A leucine on a surface loop marked the middle of the site on the target, a bacterial thioredoxin family protein. The starting binder, a nanobody, surrounded it with side chains from CDR1, CDR3 and the framework.

Target sequence: MLKIQVVGSGCPSCQKLEAVCREIVSENQMEAEIEKITDFHQFADLGILLTPGLLINGKVASMGKIPVKATIKSWLDAANQ

Starting nanobody, numbered sequentially along the chain: EVQLVESGGGLVQPGGSLTLSCAASGFTYTPRYMAWYRQAPGKKRELVAGISIDGRTDYMDSVKGRFTISRDNAKNSVYLQMNSLRAEDTAVYYCATFEGFSDGGYSGGTTTILWGQGTLVTVSS

Predicted starting complex, target first:
């Protein structure tokens, strides 16, 4: 099961990133858990310096931007091996 | 060896201002992400402000409008201008960057932040 964490304060970019991740999971029928993390005290432990942050299986995939949907899917496919 | 060195902390009255500086040395590239965290006594570190190599910024809600993060990529330096300081801003302020060169790729590895030694800011009358 994939673990997808979207890190941020709930800003529009953070909401968009979460929505893109949910879209990919639904369209590809992936077994995944998507979690929003808004507690700033957790960001240091997660390695996030800018929001929105994206972690896949506990590893930082991106921060400070919304990656292209196809790129996120490629990362999820690699993590779901 | 790579290092982050903070400076500019001190004692200031409520309503006052301070400018924190962080110099990054030993890097063979311009760090893509730099940030300020802070830790008050008995509390966990919290993200205060972050800035990307292209100048995009993010701030915690309680400091928006009062603090400004900036960077000088030629000097690998990041700054925090703190205005309208309050007692709750009292903390050790840490400069941080992500050790690595990956920019938005899923490369694996550890999520490790490189920390400076910290600079103390005390807001008290």
């Amino acid at each position: 099961m994939l673990k997808i964490q979207v890190v941020g304060s709930g800003c529009p970019s953070c909401q968009k990133l979460e929505a893109v991740c949910r879209e990919i999971v639904s369209e590809n029928q992936m077994e995944a858990e998507i979690e929003k993390i808004t507690d700033f005290h957790q960001f240091a432990d997660l390695g996030i310096l800018l929001t929105p942050g994206l972690l896949i299986n506990g590893k930082v995939a991106s921060m400070g931007k919304i990656p292209v949907k196809a790129t996120i899917k490629s990362w999820l496919d690699a993590a779901n091996q | 060896e790579v290092q982050l060195v903070e400076s500019g902390g001190g004692l200031v009255q409520p309503g006052g201002s301070l400018t924190l500086s962080c110099a990054a040395s030993g890097f063979t590239y311009t760090p893509r992400y730099m940030a300020w965290y802070r830790q008050a006594p008995g509390k966990k570190r919290e993200l205060v402000a972050g800035i990307s190599i292209d100048g995009r910024t993010d701030y915690m809600d309680s400091v928006k409008g009062r603090f400004t993060i900036s960077r000088d990529n030629a000097k690998n330096s990041v700054y925090l201008q703190m205005n309208s300081l309050r007692a709750e801003d009292t903390a050790v302020y840490y400069c941080a960057t992500f050790e690595g060169f990956s920019d938005g790729g899923y490369s694996g590895g550890t999520t490790t932040i490189l920390w400076g030694q910290g600079t103390l800011v005390t807001v008290s009358s």

All structures were computed, and every reported effect rests on a prediction of the interface, not a measurement.

The target's leucine, L49, lay against binder residues Y33, A35, L47, F98 and I113. On one side, the framework met the target helix bearing F40 to A44. CDR2 reached target T51 and G64, while the long CDR3 lay over the strand from K59 to M63 and extended to K65 and W75.

## Step 1: Positions 58, 108 and 111

The binder first received D58→Q, G108→E and T111→I. D58 had hydrogen-bonded to the backbone and side chain of target T51, G108 had grazed K59, and T111 had rested on V60. The variant showed reduced predicted binding and was set aside. Its pose was too uncertain to interpret. Glutamine may have been too long to copy the aspartate's bonds, but no single change could be blamed.

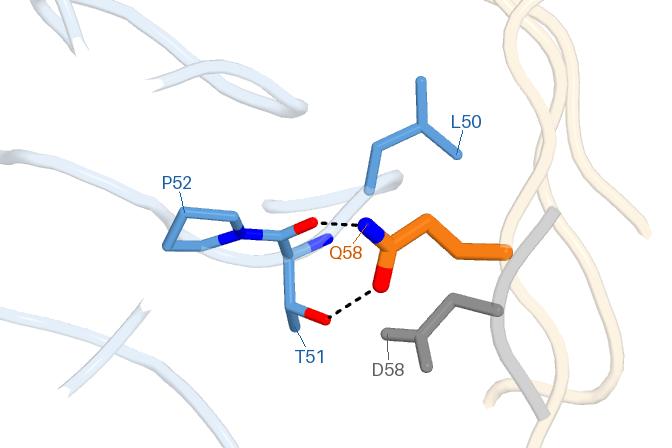
D58→Q near target L50, T51 and P52, with the old side chain gray, the new one orange and target residues blue. In every panel, a dashed line is a polar contact in that particular model; the text follows the consensus of the predictions, so the two can differ.

## Step 2: Position 103

D103→E lengthened a CDR3 side chain that formed a salt bridge with target K65. The predicted effect on target engagement was an improvement, and this became the working design. The bridge persisted, binder G104 gained a backbone-to-backbone hydrogen bond with target A61, and binder Y106 left target I56 and A79. The extra methylene probably let the loop settle against the strand while keeping the charges paired.

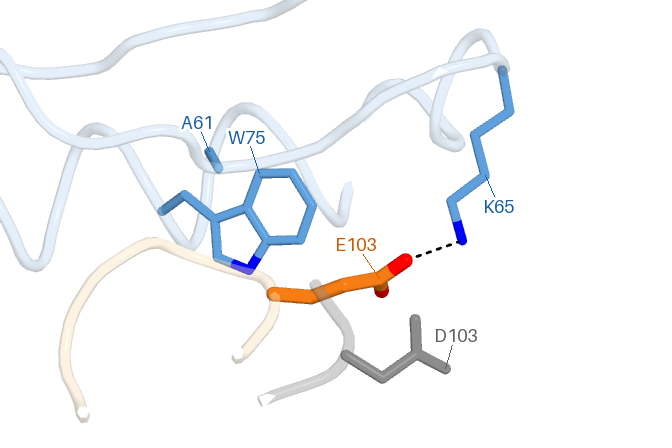
D103→E near target A61, K65 and W75, with the old binder laid onto the new pose.

## Step 3: Positions 33 and 98

Y33→H and F98→V shrank two aromatic residues. Both had touched target L49 and M63, with Y33 also reaching L50 and F98 reaching G47. The takeaway was that predicted binding improved, and both were kept. H33 lay against L50 and M63, V98 stayed on L49, and binder F101 gained contact with target S62. Less bulk may have allowed a closer fit, though the two contributions could not be separated.

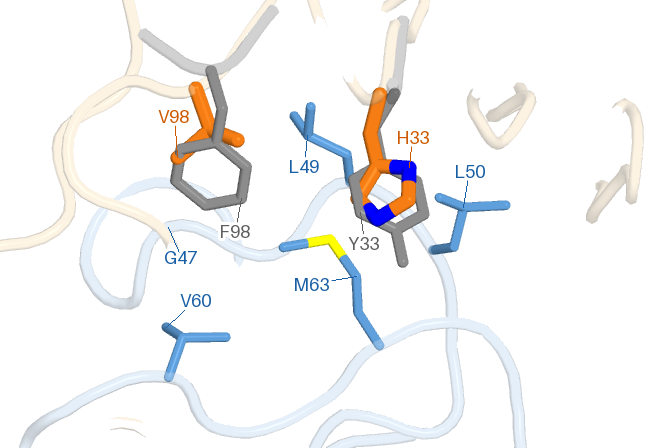
Y33→H and F98→V beside target G47, L49, L50, V60 and M63.

## Step 4: Positions 32 and 107

R32→K altered a CDR1 residue with no lasting target contact, and S107→G removed a CDR3 side chain at the fringe of target K59. Relative to the working design, the pair made the modelled interaction neither stronger nor weaker, and it was not retained. The G107 backbone hydrogen-bonded to K59 and binder H33 reached target L49, without evident net benefit.

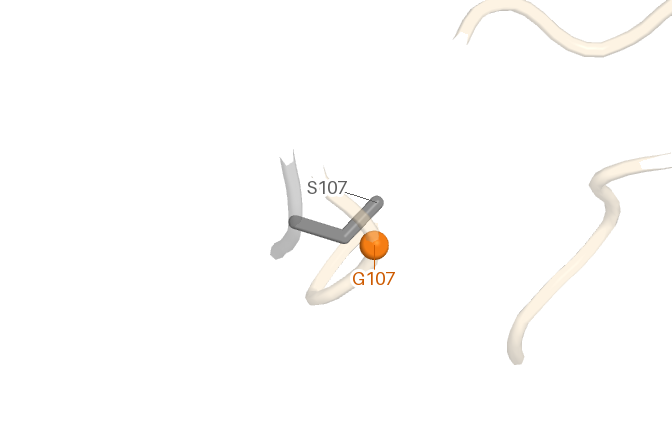
S107→G, with no target residue near enough to draw.

## Step 5: Positions 33 and 111

H33→Y restored tyrosine where histidine touched target L50 and M63, and T111→P replaced the threonine on target V60. Carrying both, the binder was predicted to bind worse than the working design. Y33 added contact with L49 and P111 still met V60, so the contacts did not explain the loss. Proline, with its restricted backbone, may have strained CDR3.

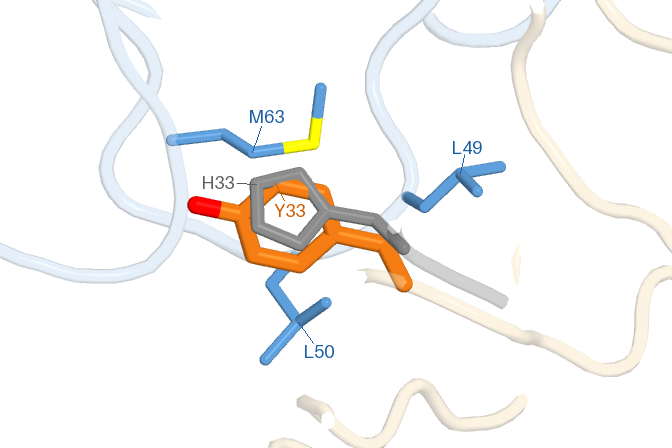
H33→Y beside target L49, L50 and M63.

## Step 6: Positions 50 and 56

G50→F and R56→W brought large rings into CDR2. G50 had skimmed target L49 and L50, while R56 had hydrogen-bonded to the G64 backbone and lain against the like-charged K65. With these changes, computed binding came out weaker than for the working design. Both rings touched G64 and F50 also met L50, but the hydrogen bond disappeared. Binder Y37 lost target A44 and binder L47 lost target L49, suggesting that the bulk had displaced the framework.

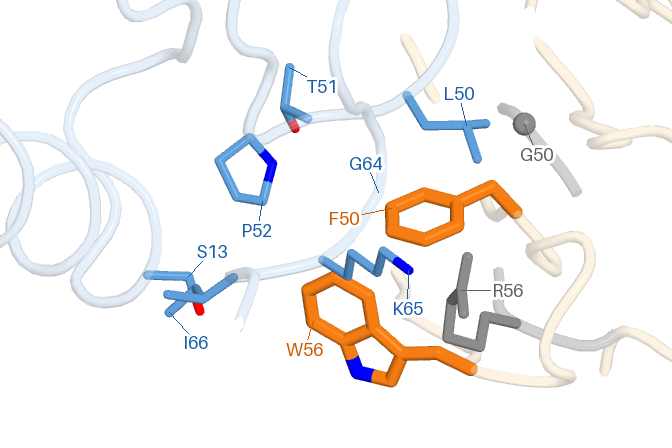
R56→W and G50→F among target residues including L50, T51, G64 and K65.

## Step 7: Positions 50, 104 and 111

G50→S, G104→L and T111→A came together. G50 had only brushed target L49 and L50, G104 had bonded to the A61 backbone, and T111 had touched V60. The variant showed greatly reduced predicted binding. S50 gained a hydrogen bond to the L49 backbone and A111 stayed on V60, but L104 lost A61, and binder D58 lost its bond to the target T51 backbone. These broken bonds plausibly outweighed the new one.

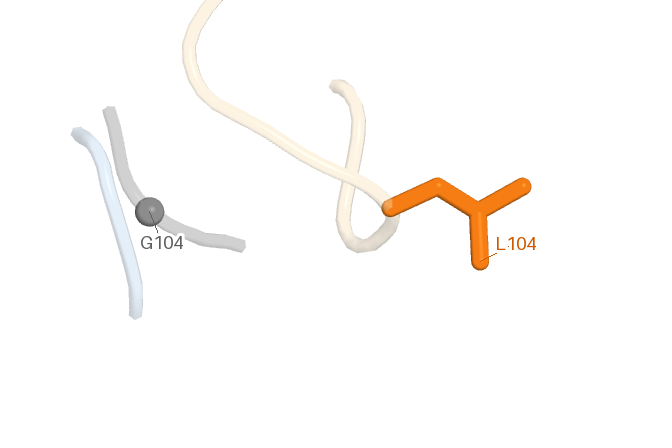
G104→L, with the old binder laid onto the new pose and no target residue within drawing range.

## Step 8: Positions 34, 100 and 107

M34→L, G100→N and S107→G altered peripheral residues: M34 had grazed target L49, S107 had grazed K59, and G100 had no steady partner. Predicted target engagement improved, and all three entered the working design. The G107 backbone bonded to K59, binder V98 reached target M63, and binder E103 settled against target W75, although R56 lost its bond to target G64. S107→G had brought no gain alongside R32→K, so L34 or N100 may have helped by shaping the loops, since neither made a new contact.

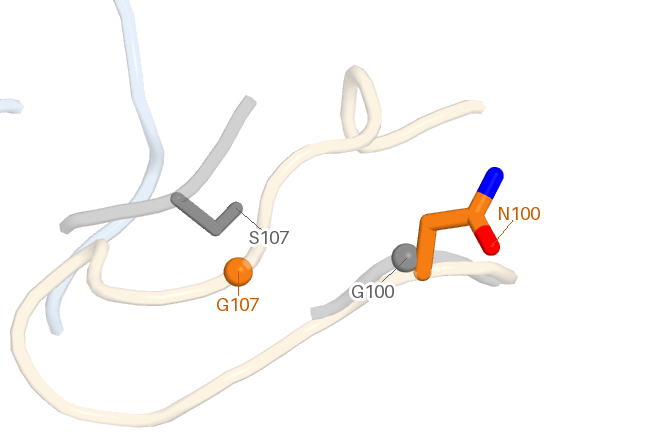
S107→G and G100→N, with no target residue close enough to appear.

## Step 9: Positions 97, 103 and 113

T97→Y, E103→Y and I113→S all fell in CDR3. T97 had skimmed target L49, E103 had engaged K65 and W75, and I113 had covered A44, G47 and L49. In short, predicted binding deteriorated sharply. No reliable pose emerged, so the loss of the salt bridge, the loss of nonpolar cover and crowding by Y97 all remained possible causes.

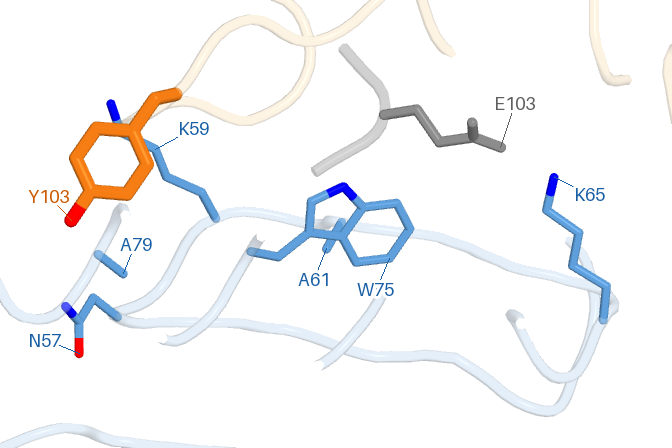
E103→Y, with the variant laid onto the earlier design's pose, near target residues including A61, K65 and W75.

## Step 10: Positions 33 and 104

H33→Y was paired with G104→E. H33 had touched target L49, L50 and M63, and G104 had held the A61 backbone. Relative to the working design, the pair made the predicted interaction far weaker. Y33 kept those neighbours and added a bond to the M63 backbone, whereas E104 lost A61 and merely brushed target W75. Binder E103 lost W75 and G107 lost its bond to target K59, pointing to a displaced CDR3.

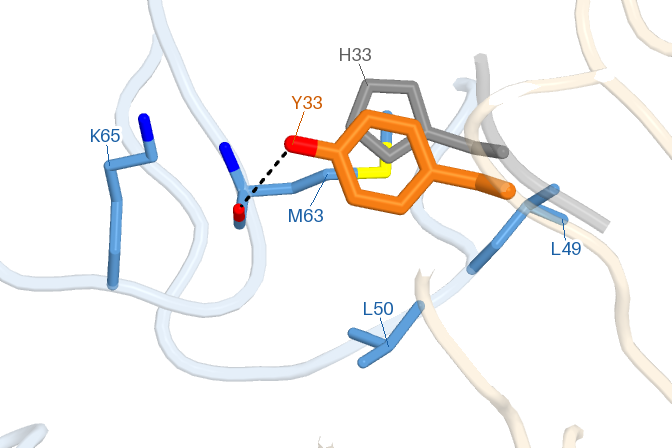
H33→Y near target L49, L50, M63 and K65.

## Step 11: Positions 33 and 101

H33→Y was next combined with F101→Y. H33 had met target L49, L50 and M63, while F101 had stretched along the strand from V60 to M63. Carrying both tyrosines, the binder was expected to bind like the working design, which stayed in place. Y33 kept the same partners, and Y101 gave up S62 but hydrogen-bonded to the A61 backbone. Tyrosine thus seemed tolerable at 33, casting suspicion on its companion changes in steps 5 and 10.

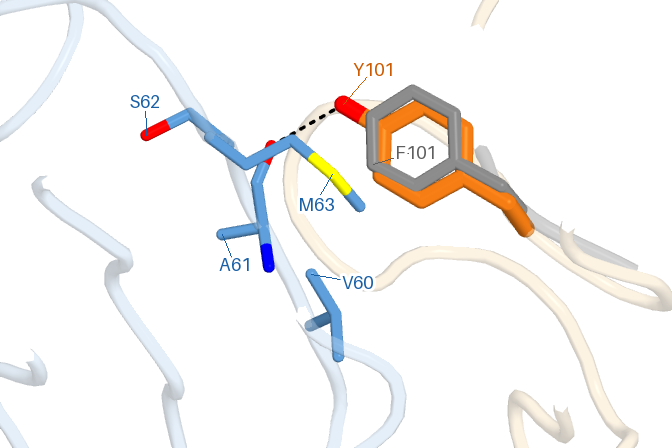
F101→Y along target V60, A61, S62 and M63.

## Step 12: Positions 58, 102 and 103

The changes were D58→A, S102→H and E103→D. D58 had touched target L50 and bonded to T51, S102 had grazed V60 and A61, and E103 had met K65 and W75. With this trio, predicted binding came out weaker than for the working design. A58 could not supply the hydrogen bonds and H102 remained marginal. D103 kept its partners, but binder Y106 left target W75 and A78. Either the missing bonds or a loop shifted by the shorter acid could have been responsible.

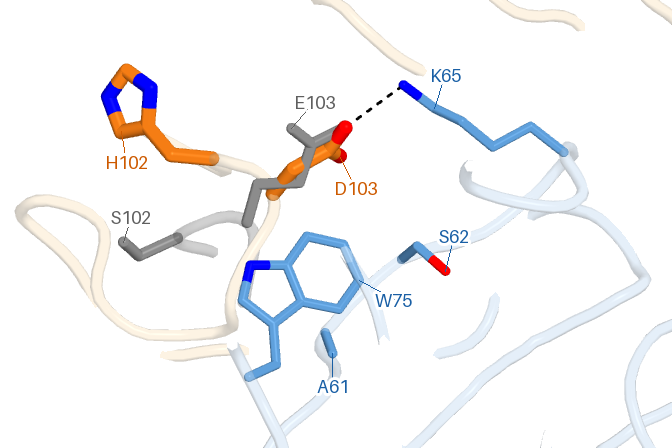
E103→D and S102→H near target A61, S62, K65 and W75.

## Step 13: Positions 33 and 58

H33→W enlarged the ring against target L49, L50 and M63, and D58→V replaced the aspartate bonded to target T51. The variant showed much poorer predicted binding and could not be placed with confidence. Valine has no side-chain hydrogen-bonding group, and tryptophan may have been too large, but both explanations remained conjecture.

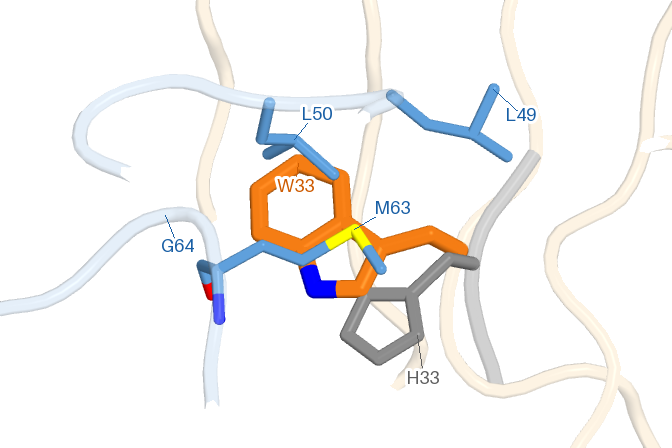
H33→W near target L49, L50, M63 and G64, with the variant laid onto the earlier design's pose.

## Step 14: Positions 98, 101 and 111

V98→L, F101→I and T111→L reshaped the CDR3 surface. V98 had touched target L49 and M63, F101 had spanned V60 to M63, and T111 had rested on V60. The effect on modelled target engagement was a large reduction. L98 traded M63 for G47, I101 reached only V60, and L111 spread onto K59, which lost its bond to binder G107. Shape apparently mattered here as well as nonpolar character.

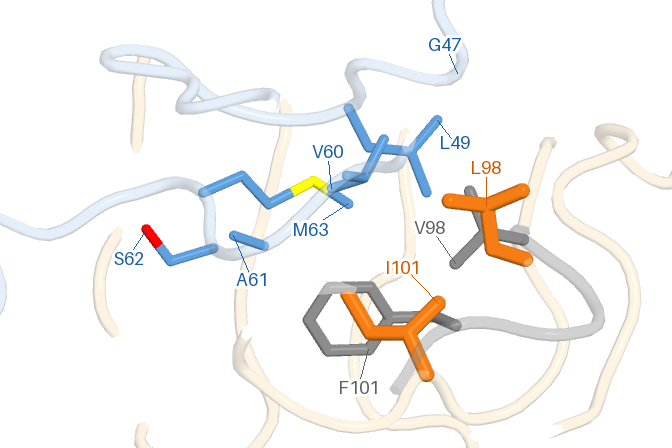
F101→I and V98→L beside target G47, L49 and V60 to M63.

## Step 15: Positions 32 and 104

R32→K accompanied G104→D. R32 had no steady partner, while G104 had bonded to the target A61 backbone. The upshot was that predicted binding deteriorated. K32 stayed uninvolved, D104 lost the bond, and binder V98, E103 and G107 lost their holds on target M63, W75 and K59, respectively. Since R32→K had appeared harmless in step 4, the aspartate was the likelier cause.

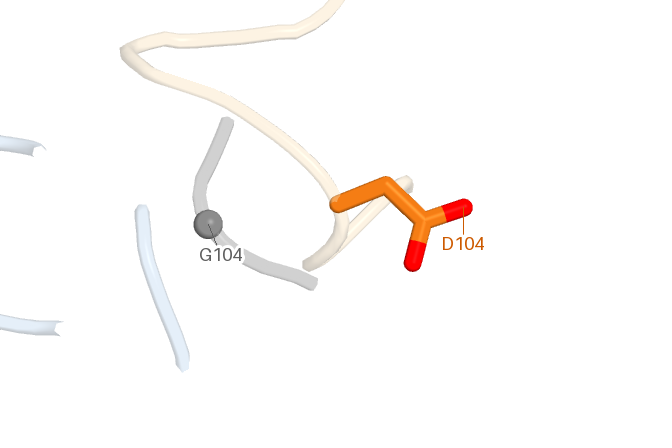
G104→D, with the old binder laid onto the new pose and no target residue near enough to show.

## Step 16: Position 104

G104→L alone replaced the glycine bonded to target A61. Relative to the working design, it made the computed interaction far weaker. The backbone bond vanished, leucine scarcely reached target W75, and binder F101 and E103 lost A61 and W75, respectively. Acidic and nonpolar replacements had now broken the same bond, suggesting that the close approach needed glycine's small size or backbone freedom.

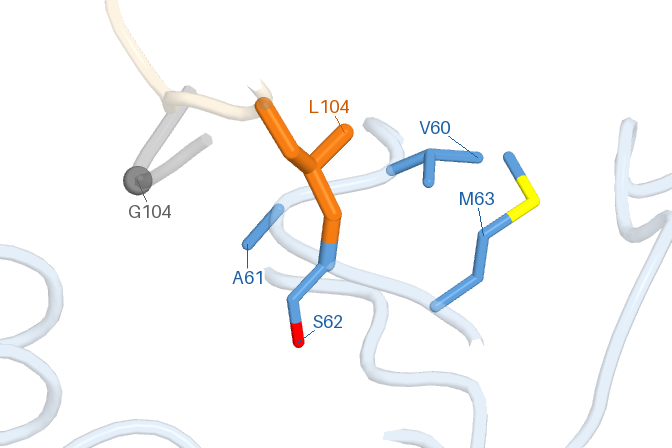
G104→L near target V60 to M63, with the old binder laid onto the new pose.

## Step 17: Positions 98, 101 and 108

V98→T, F101→A and G108→L followed. V98 had met target L49 and M63, F101 had covered V60 to M63, and G108 had brushed K59. Carrying these changes, the binder was predicted to bind worse than the working design. T98 kept only L49, neither A101 nor L108 found a steady partner, and binder G104 lost its bond to target A61. Removing the ring may have helped loosen the loop.

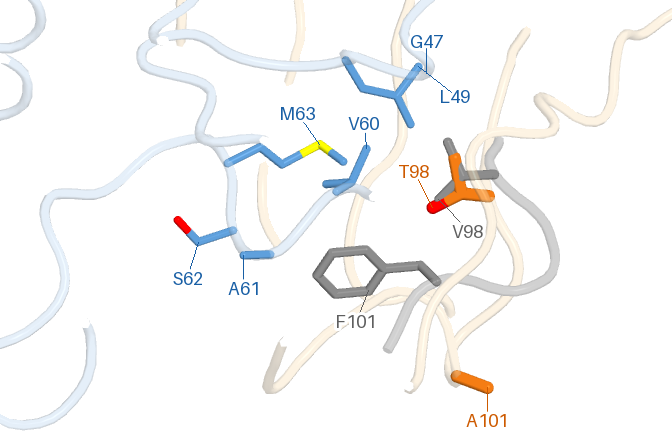
V98→T and F101→A beside target G47, L49 and V60 to M63.

## Step 18: Position 101

F101→T alone exchanged the ring lying along target V60 to M63 for a small polar side chain. With threonine, modelled binding came out weaker than for the working design. T101 made no lasting contact, and binder V98 lost M63. A broad ring probably covered the strand in a way that a short, branched residue could not.

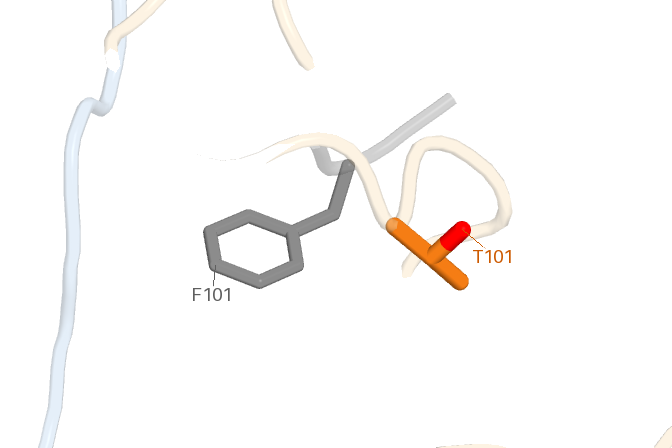
F101→T, with the old binder laid onto the new pose and no target residue close enough to draw.

## Step 19: Positions 101 and 104

F101→Y and G104→D altered the ring on target V60 to M63 and the glycine bonded to A61. The variant showed reduced predicted binding. Y101 stayed on the strand and hydrogen-bonded to the M63 backbone, while D104 had no steady contact. Given the tolerance of Y101 in step 11, the loss of glycine was again the probable cause.

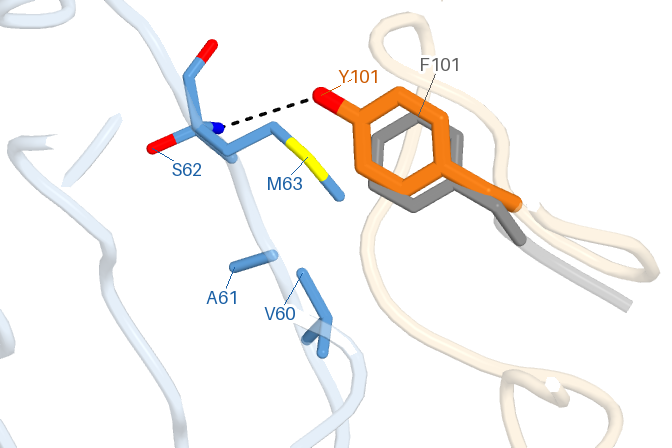
F101→Y against target V60, A61, S62 and M63.

## The resulting design

The best design was the one reached in step 8, carrying Y33→H, M34→L, F98→V, G100→N, D103→E and S107→G. Its predicted binding was far better than that of the start, although its modelled interface was only moderately confident.

Final sequence: EVQLVESGGGLVQPGGSLTLSCAASGFTYTPRHLAWYRQAPGKKRELVAGISIDGRTDYMDSVKGRFTISRDNAKNSVYLQMNSLRAEDTAVYYCATVENFSEGGYGGGTTTILWGQGTLVTVSS

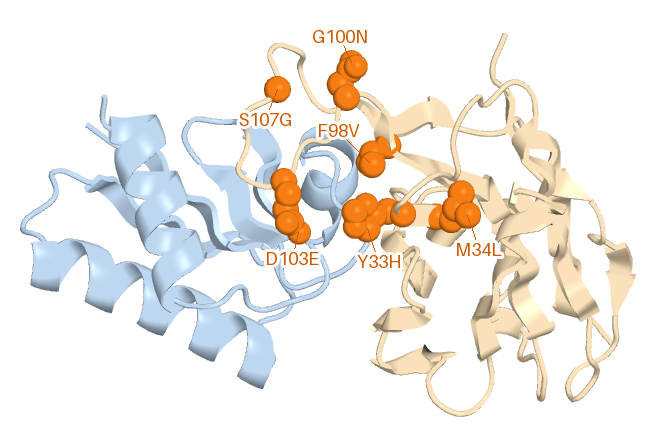
The final complex, with the target pale blue, the binder pale orange and side chains that differ from the start as orange spheres.

## What the target wanted

Along the target strand from K59 to M63, the predictions favored a closely fitted CDR3. Single changes supported glycine at binder position 104 for the backbone bond to A61, an aromatic ring at 101 to cover the strand, and glutamate over aspartate at 103 to pair with K65.

The remaining preferences came from combined changes and were less certain. Around target L49, the favored binder offered compact nonpolar V98 and I113, with histidine or tyrosine at 33. It kept D58 for hydrogen bonds to target T51 and T111 against target V60, while framework Y37 held the backbone of target A44 and I48. The predictions argued against large rings at 50 and 56 together, against removing the acids at 58 and 103, and most clearly against a small residue at 101 or any tested replacement for glycine at 104.